Scientist: The target is crossover junction endodeoxyribonuclease RuvC from Geobacter sp.: MIILGIDPGSRKTGYGIISKQGNRLIHVDNGAIFTQSAKDFPERLEKIFTGLSEIIAQYRPEVVAVEDVFLAKNAQSALKLGQARGAAIVAAVNVGLPVHEYTAMQVKQAVVGTGRAEKAQVQQMIKALLNLPEVAQEDASDALAVAICHAHSAGMSALLKGVR

The starting minibinder is: MPFSRLSRAERRATRRLSARAYRRKARQFGAFRRKLRALLRKGLVSRRDARRAYRNQRSMLLLYRRIYRKLQ

Here is the predicted structure of the unmutated complex.
Amino acid sequence: MIILGIDPGSRKTGYGIISKQGNRLIHVDNGAIFTQSAKDFPERLEKIFTGLSEIIAQYRPEVVAVEDVFLAKNAQSALKLGQARGAAIVAAVNVGLPVHEYTAMQVKQAVVGTGRAEKAQVQQMIKALLNLPEVAQEDASDALAVAICHAHSAGMSALLKGVR
Amino acid sequence: MPFSRLSRAERRATRRLSARAYRRKARQFGAFRRKLRALLRKGLVSRRDARRAYRNQRSMLLLYRRIYRKLQ
Repeated sequence: MIILGIDPGSRKTGYGIISKQGNRLIHVDNGAIFTQSAKDFPERLEKIFTGLSEIIAQYRPEVVAVEDVFLAKNAQSALKLGQARGAAIVAAVNVGLPVHEYTAMQVKQAVVGTGRAEKAQVQQMIKALLNLPEVAQEDASDALAVAICHAHSAGMSALLKGVR
Repeated sequence: MPFSRLSRAERRATRRLSARAYRRKARQFGAFRRKLRALLRKGLVSRRDARRAYRNQRSMLLLYRRIYRKLQ
């Protein structure tokens, strides 16, 4: 199962791609979509949509996992982050991909077993889980962590769907 | 070199993290199995869906066990 994880941001949107094969997680790729060249905020949203659409076309993931927005420093930042997140979600929905949302706490709980883990602990566990040669950059780690969270949660989601 | 000493410290910290993560995953799997059996008894989930969920949860537990054992 190929999973695309997304860490939304209006200036930089991170992505991470993994393959779940039995009891193994395989790193496929990671990177970011930069919007610095955009003339205004609507063009930033267009760049996020187009960039993720290209990533989806290239890697053909079966599912998209996105980190949920829970808290932001201020209302303006929260609104911009929500719009960037929306552009990312629409890129997936536009080609018929299922989208799953996870909180930062859920992601940390899934990767290291506690929602109160430090970023460095999460990064080290991602390196171990994906057998990476080096610790991934923070932005890449955030997107990969979301994908790992989905790999853990997929069976639970199917079960909870069956229970109302 | 300072980085090699930090690498050894990071390795020990990762070993402790993997042990805690594996123990938490094992407890979660135990609770999941109990919930799954209850749902099956009540007819609230199909055997097919239950088997799929079980396989996924077991595969993730086995991954964490392998990482824990590798770091010992």

Colleague: All structures and binding changes here are computed predictions, unconfirmed by measurement.

Scientist: Binder Lys25 hydrogen-bonds to target Ala110 and His152, Asn56 to target Lys20, Ala151 and His152, and Ser59 to target Lys20 and Gly22. Does p.Lys25Asn + p.Asn56Tyr + p.Ser59Asn cost us any binding?

Colleague: No cost; predicted binding roughly holds, and the starting binder remains our template. In a shifted pose, Asn25 keeps only the His152 bond and Tyr56 only the Ala151 bond, while Asn59 rests against target Gly22 and Asn23. The tyrosine's added packing may offset the lost bonds.

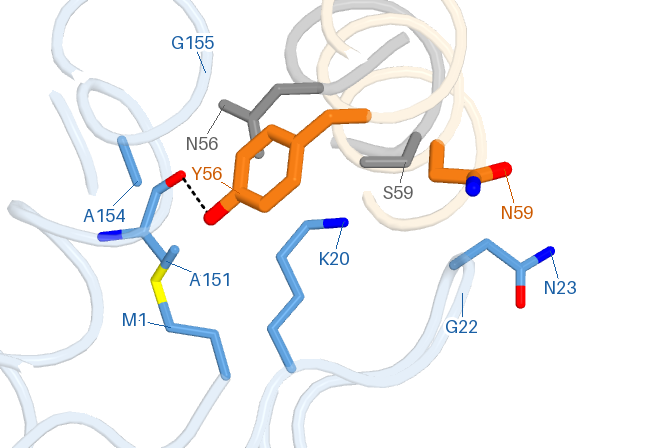
Binder p.Asn56Tyr + p.Ser59Asn near target Lys20, Gly22, Asn23 and Ala151, with old side chains gray, new ones orange and target residues blue. In every panel, a dashed line is a polar contact in that particular model; the text counts only contacts that most of the models share.

Scientist: Binder Tyr64 bonds to the backbone of target Ala110 and Val111, and Arg66 to target Asn23. With Lys25 changing again, does p.Lys25Thr + p.Tyr64Met + p.Arg66Asp undermine what the template does well?

Colleague: No, it is predicted to keep pace, so the template stays. The pose shifts, Thr25 and Met64 meet target His152, and Asp66 has no stable partner. Removing arginine's positive charge near target Arg24 may compensate for losing hydrogen bonds.

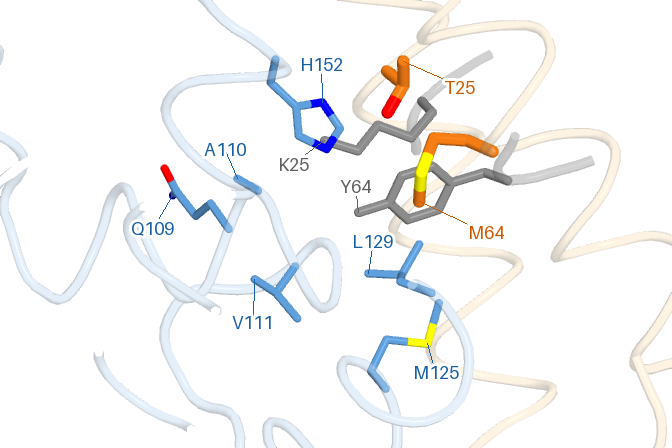
Binder p.Tyr64Met + p.Lys25Thr near target Ala110, Val111, Leu129 and His152.

Scientist: Binder Met60, on the second helix with Tyr64, lies against target Lys20 and His152. Is binding diminished with p.Met60Phe + p.Tyr64Met?

Colleague: Yes, predicted binding is greatly diminished. No reliable pose emerges, so contacts cannot explain it. Since the previous design tolerates Met64, suspicion falls on the rigid ring at 60.

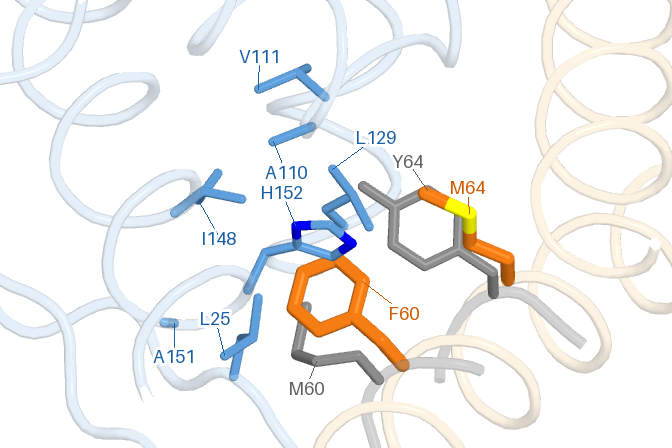
Binder p.Met60Phe + p.Tyr64Met near target Leu25, Leu129, Ala151 and His152.

Scientist: Binder Arg5, in the opening loop, has no lasting contact; Arg24 meets target Gly113 and Thr114, and Gln28 grazes target Gln109 and His152. Does p.Arg5Asn + p.Arg24Phe + p.Gln28Thr cost us anything?

Colleague: No, it gains slightly in predicted binding and becomes the template. Asn5 hydrogen-bonds with target Lys127 and Leu132, Phe24 covers target Gln109 and Gly113, and Thr28 skims target His152. Anchoring the loop may help, though the mutations' contributions cannot be separated.

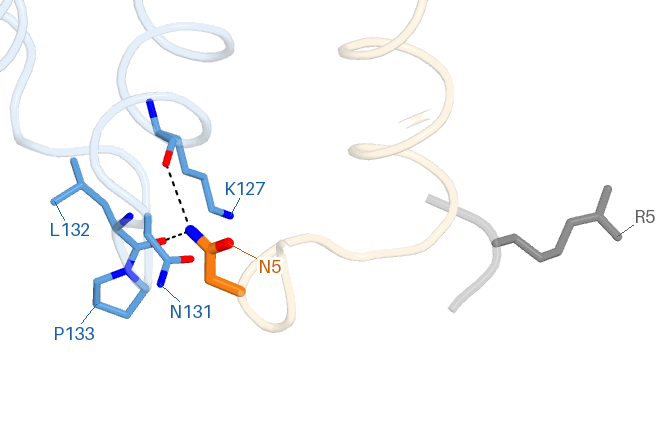
Binder p.Arg5Asn near target Lys127, Asn131, Leu132 and Pro133, with the old binder overlaid on the new pose.

Scientist: Binder Ala13 and Leu62 brush target Gln124 and Asn23 respectively, while Leu63 nestles against target Leu25 and Leu129. Does p.Ala13Glu + p.Leu62Met + p.Leu63Ala undermine the template?

Colleague: Yes, it undermines predicted binding. Glu13 hardly reaches target Gln121, and Met62 and Ala63 both touch target Asn23. Position 63 loses its hydrophobic contacts, but that need not be the cause.

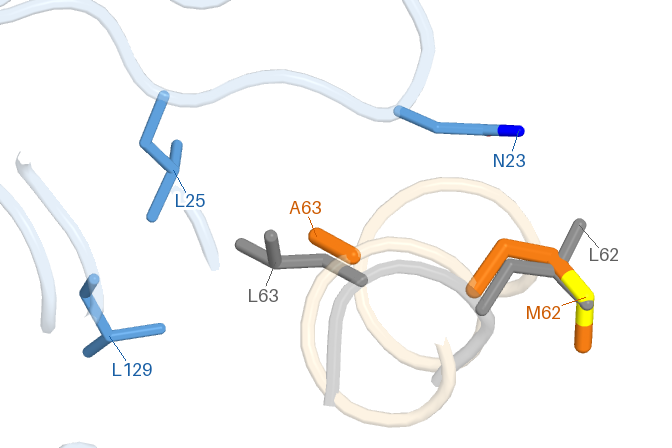
Binder p.Leu63Ala + p.Leu62Met near target Asn23, Leu25 and Leu129.

Scientist: Binder Lys25 still bonds to target Ala110 and His152, and Arg66 to target Asn23. Is binding diminished with p.Lys25Thr + p.Arg66Asp?

Colleague: No; predicted binding is enhanced, and both mutations enter the template. Thr25 sits against target His152, while Asp66 makes no steady contact. Shedding positive charge from this very basic binder, particularly near target Arg24, may outweigh the lost bonds.

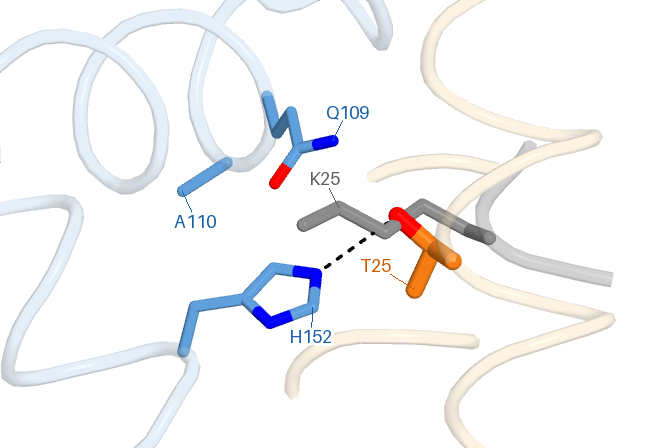
Binder p.Lys25Thr near target Gln109, Ala110 and His152.

Scientist: Binder Asn5 bonds with target Lys127 and Leu132, and Thr25 touches target His152. Does p.Asn5Trp + p.Thr25Ala cost us binding?

Colleague: No, it gains predicted binding and is the new template. Trp5 spreads across target Lys127, Asn131, Leu132 and Pro133 and hydrogen-bonds to Asn131. Ala25 scarcely reaches target His152, so the broad indole ring seems the likelier contributor.

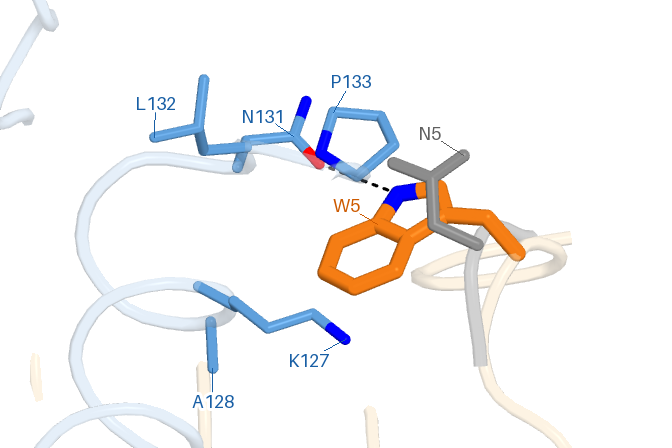
Binder p.Asn5Trp near target Lys127, Asn131, Leu132 and Pro133.

Scientist: Binder Trp5 covers that patch, Leu39 meets target Leu159 and Val163, and Asn56 bonds to target Lys20. Does p.Trp5Asn + p.Leu39Phe + p.Asn56Glu undermine the template?

Colleague: Yes, in the prediction it does. Phe39 adds target Leu160 and Glu56 forms a salt bridge with target Lys20, but Asn5 no longer packs against target Lys127 or Pro133. That smaller footprint may outweigh both additions.

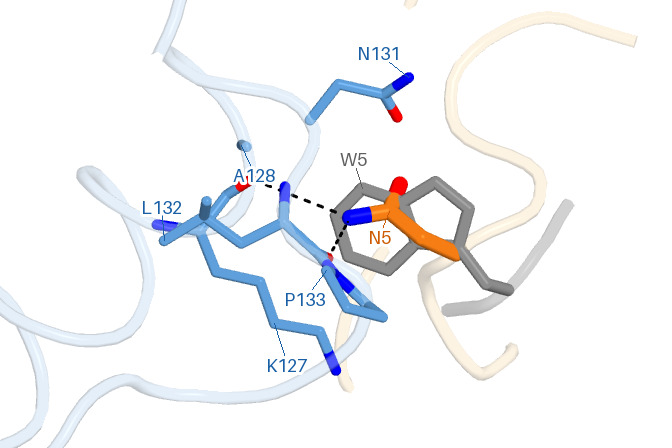
Binder p.Trp5Asn near target Lys127, Asn131, Leu132 and Pro133.

Scientist: Binder Met60 sits among target Lys20, Leu25, Ala151 and His152, with Trp5 and Asn56 placed as before. Is binding diminished with p.Trp5Asn + p.Asn56Glu + p.Met60Phe?

Colleague: Yes, computed binding is diminished. Glu56 makes its salt bridge, but Asn5 again covers less, and Phe60 loses target Lys20 and Leu25. Either loss of packing could be responsible.

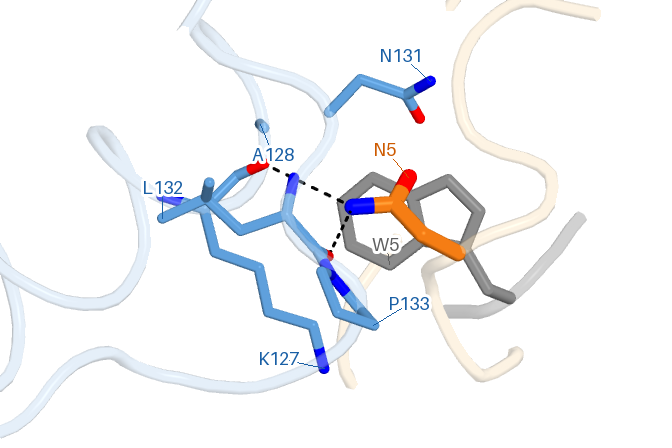
Binder p.Trp5Asn beside target Lys127, Ala128, Asn131 and Pro133.

Scientist: Starting from those same three residues and contacts, does p.Trp5Phe + p.Asn56His + p.Met60Phe cost us anything?

Colleague: Yes, predicted binding drops. Phe5 covers the tryptophan's patch without bonding to target Asn131, His56 bonds to target Ala151 instead of Lys20, and Phe60 again misses target Leu25. Flexible methionine may fit that site better than a ring.

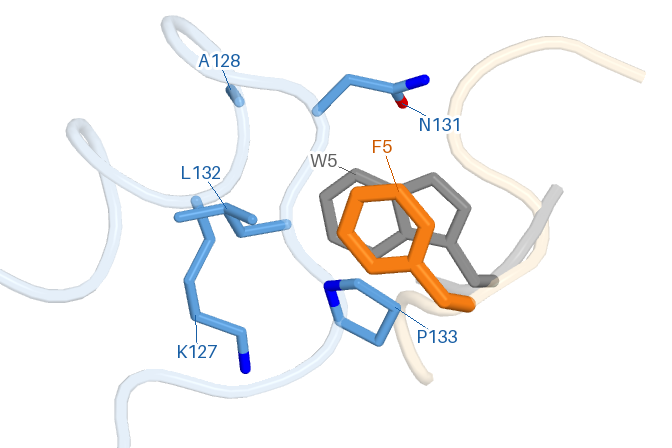
Binder p.Trp5Phe near target Lys127, Asn131, Leu132 and Pro133.

Scientist: Binder Ala25 grazes target His152, Asn56 bonds to target Lys20, and Leu63 contacts target Asn23, Leu25 and Leu129. Does p.Ala25Thr + p.Asn56Glu + p.Leu63Ala undermine the template?

Colleague: No, it is predicted to build on it, and all three carry forward. Thr25 hydrogen-bonds to target His152, Glu56 pairs with the charge of target Lys20, and Ala63 retains only target Asn23. The polar gains plausibly help. Glu56 and Ala63 also appear in weaker designs, so a combination's result is no verdict on each member.

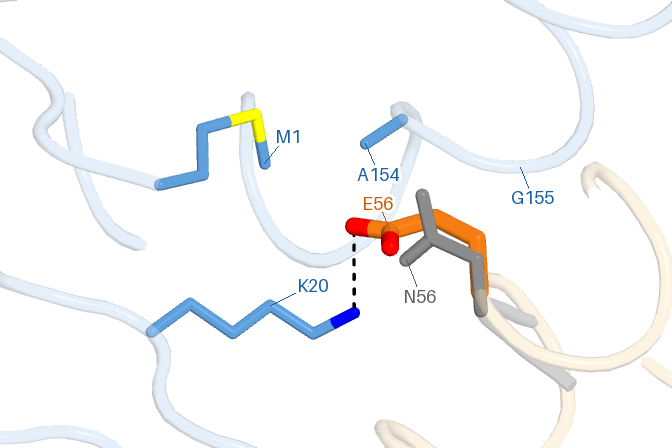
Binder p.Asn56Glu near target Lys20, Ala154 and Gly155.

Scientist: Binder Trp5 still bonds to target Asn131, and Leu62 leans on target Asn23. Is binding diminished with p.Trp5Phe + p.Leu62Tyr?

Colleague: Yes, modelled binding is diminished. Both new rings keep their predecessors' packing partners, but phenylalanine lacks the indole nitrogen, and the Asn131 bond disappears. That bond may matter, although Tyr62 could share the blame.

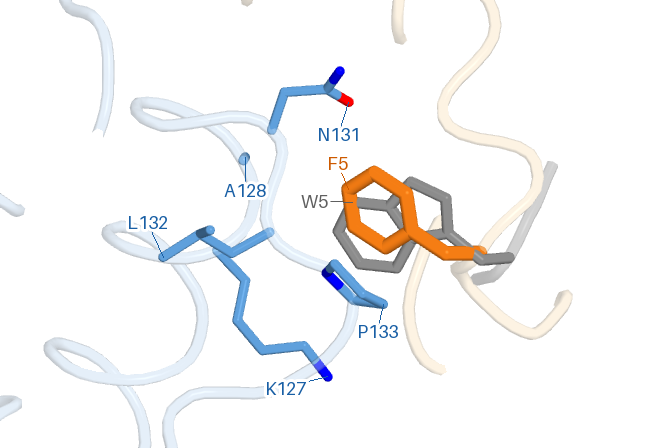
Binder p.Trp5Phe beside target Lys127, Ala128, Asn131 and Pro133.

Scientist: Binder Phe24 lies across target Gln109, Gly113 and His152, Met60 reaches target Leu25, and Ala63 touches target Asn23. Does p.Phe24His + p.Met60Phe + p.Ala63Leu cost us binding?

Colleague: Yes, a great deal of predicted binding is lost. His24 bonds to target Gln109 but leaves His152, and Phe60 loses target Leu25. Leu63 regains target Leu25 and Leu129, apparently too little to offset the disrupted packing.

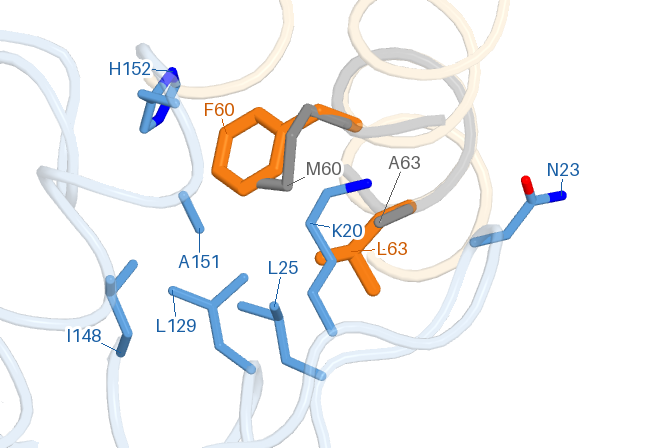
Binder p.Met60Phe + p.Ala63Leu near target Lys20, Leu25, Leu129 and His152.

Scientist: Binder Phe3 rests on target Ala128, and Phe24 has those same three partners. Does p.Phe3Ile + p.Phe24His undermine the template?

Colleague: Yes, it is expected to weaken binding. Ile3 only brushes target Asn131, nearby Trp5 loses its bond to that residue, and His24 again trades target His152 for a Gln109 bond. Either phenylalanine may supply packing that its replacement cannot.

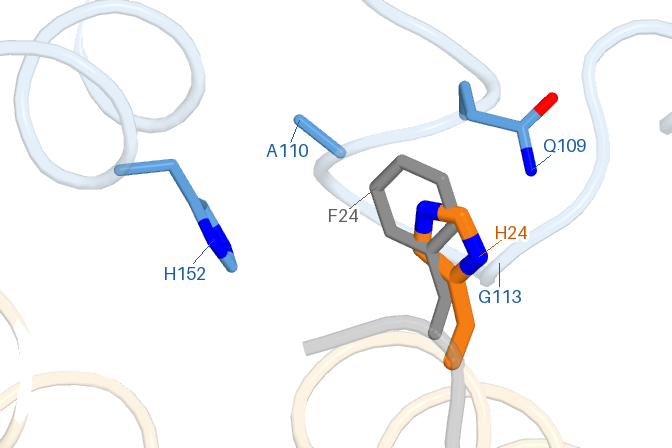
Binder p.Phe24His near target Gln109, Gly113 and His152.

Scientist: Binder Trp5 holds its usual patch, Ala31 has no stable partner, and loop residue Leu44 bonds backbone to backbone with target Arg164. Is binding diminished with p.Trp5Tyr + p.Ala31Arg + p.Leu44Arg?

Colleague: Yes, slightly, in the prediction. Tyr5 bonds to the backbone of target Lys127 and keeps Leu132 and Pro133, but loses Asn131. Arg31 finds no partner, while Arg44 adds contacts with target Val163 and Arg164. Reduced coverage at 5 or extra positive charge might explain the dip.

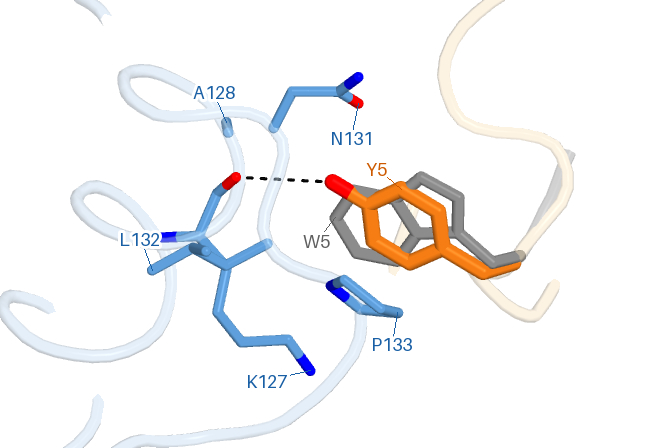
Binder p.Trp5Tyr near target Lys127, Asn131, Leu132 and Pro133.

Scientist: Binder Thr25 bonds to target His152, Gln57 to the backbone of target His152, Gly155 and Met156, and Ala63 touches target Asn23. Does p.Thr25Asn + p.Gln57Tyr + p.Ala63Tyr cost us anything?

Colleague: Yes, predicted binding falls sharply. Asn25 keeps its bond and Tyr63 adds bonds to target Leu25 and Leu129, but Tyr57 loses glutamine's backbone bonds. That loss, or accommodating two bulky rings, may be the cause.

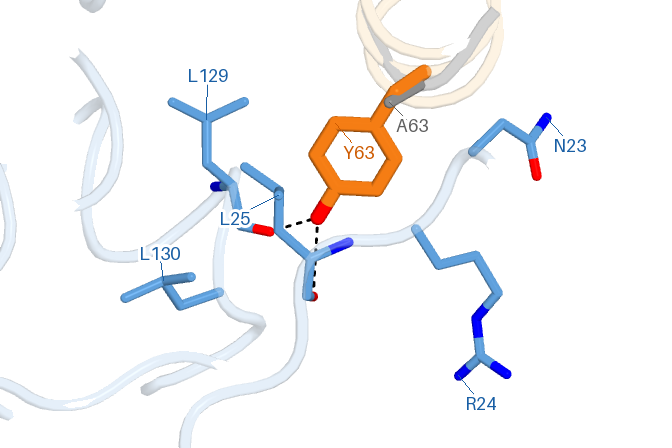
Binder p.Ala63Tyr near target Asn23, Arg24, Leu25 and Leu129.

Scientist: Binder Trp5 lies on the target loop around Asn131, while binder Thr28 and Met60 both contact target His152. Does p.Trp5Glu + p.Thr28Arg + p.Met60Gly undermine the template?

Colleague: Yes, it severely undermines predicted binding. Arg28 bonds to the backbone of target His152, but Gly60 hardly touches that residue and Glu5 has no lasting contact. Stripping two packing sites probably hurts, and glycine may also loosen the helix.

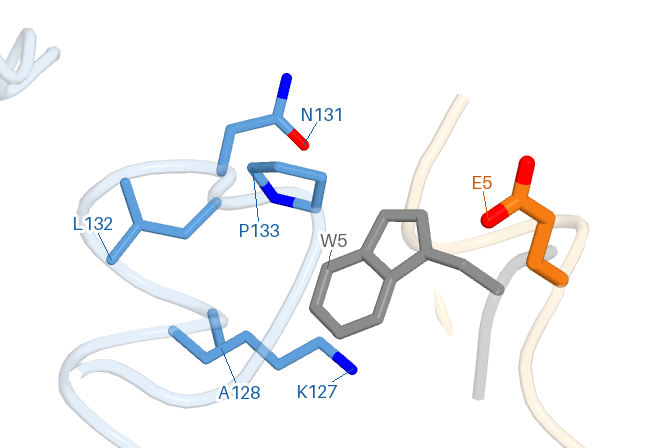
Binder p.Trp5Glu near target Lys127, Asn131, Leu132 and Pro133.

Scientist: Which design comes out best?

Colleague: The current template, carrying p.Arg5Trp + p.Arg24Phe + p.Lys25Thr + p.Gln28Thr + p.Asn56Glu + p.Leu63Ala + p.Arg66Asp. It is predicted to bind far better than the start, with a confidently modelled interface. Its sequence is: MPFSWLSRAERRATRRLSARAYRFTARTFGAFRRKLRALLRKGLVSRRDARRAYREQRSMLLAYRDIYRKLQ

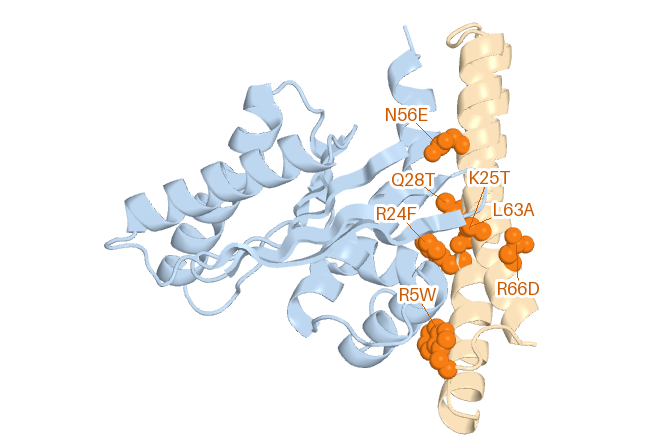
The final complex, with the target pale blue, the binder pale orange and side chains differing from the start as orange spheres.

Scientist: What does this target want from a binder?

Colleague: The mutations always come in groups, so individual preferences are inferences. For packing, the predictions favor tryptophan at binder position 5, covering the target's Asn131 loop and hydrogen-bonding to it, phenylalanine at 3 and 24, and flexible methionine at 60 between target Leu25 and His152. Binder Phe32, Leu36, Leu39 and Val45 supply hydrophobic contacts around target Leu159.

For polar contacts, they favor threonine at 25 beside target His152, glutamate at 56 opposite target Lys20, and glutamine at 57 bonding to the target backbone. Alanine suffices at 63, and aspartate appears preferable to arginine at 66. They disfavor designs that replace binder Trp5, put histidine at 24, put phenylalanine or glycine at 60, or introduce tyrosines at 57 and 63 together.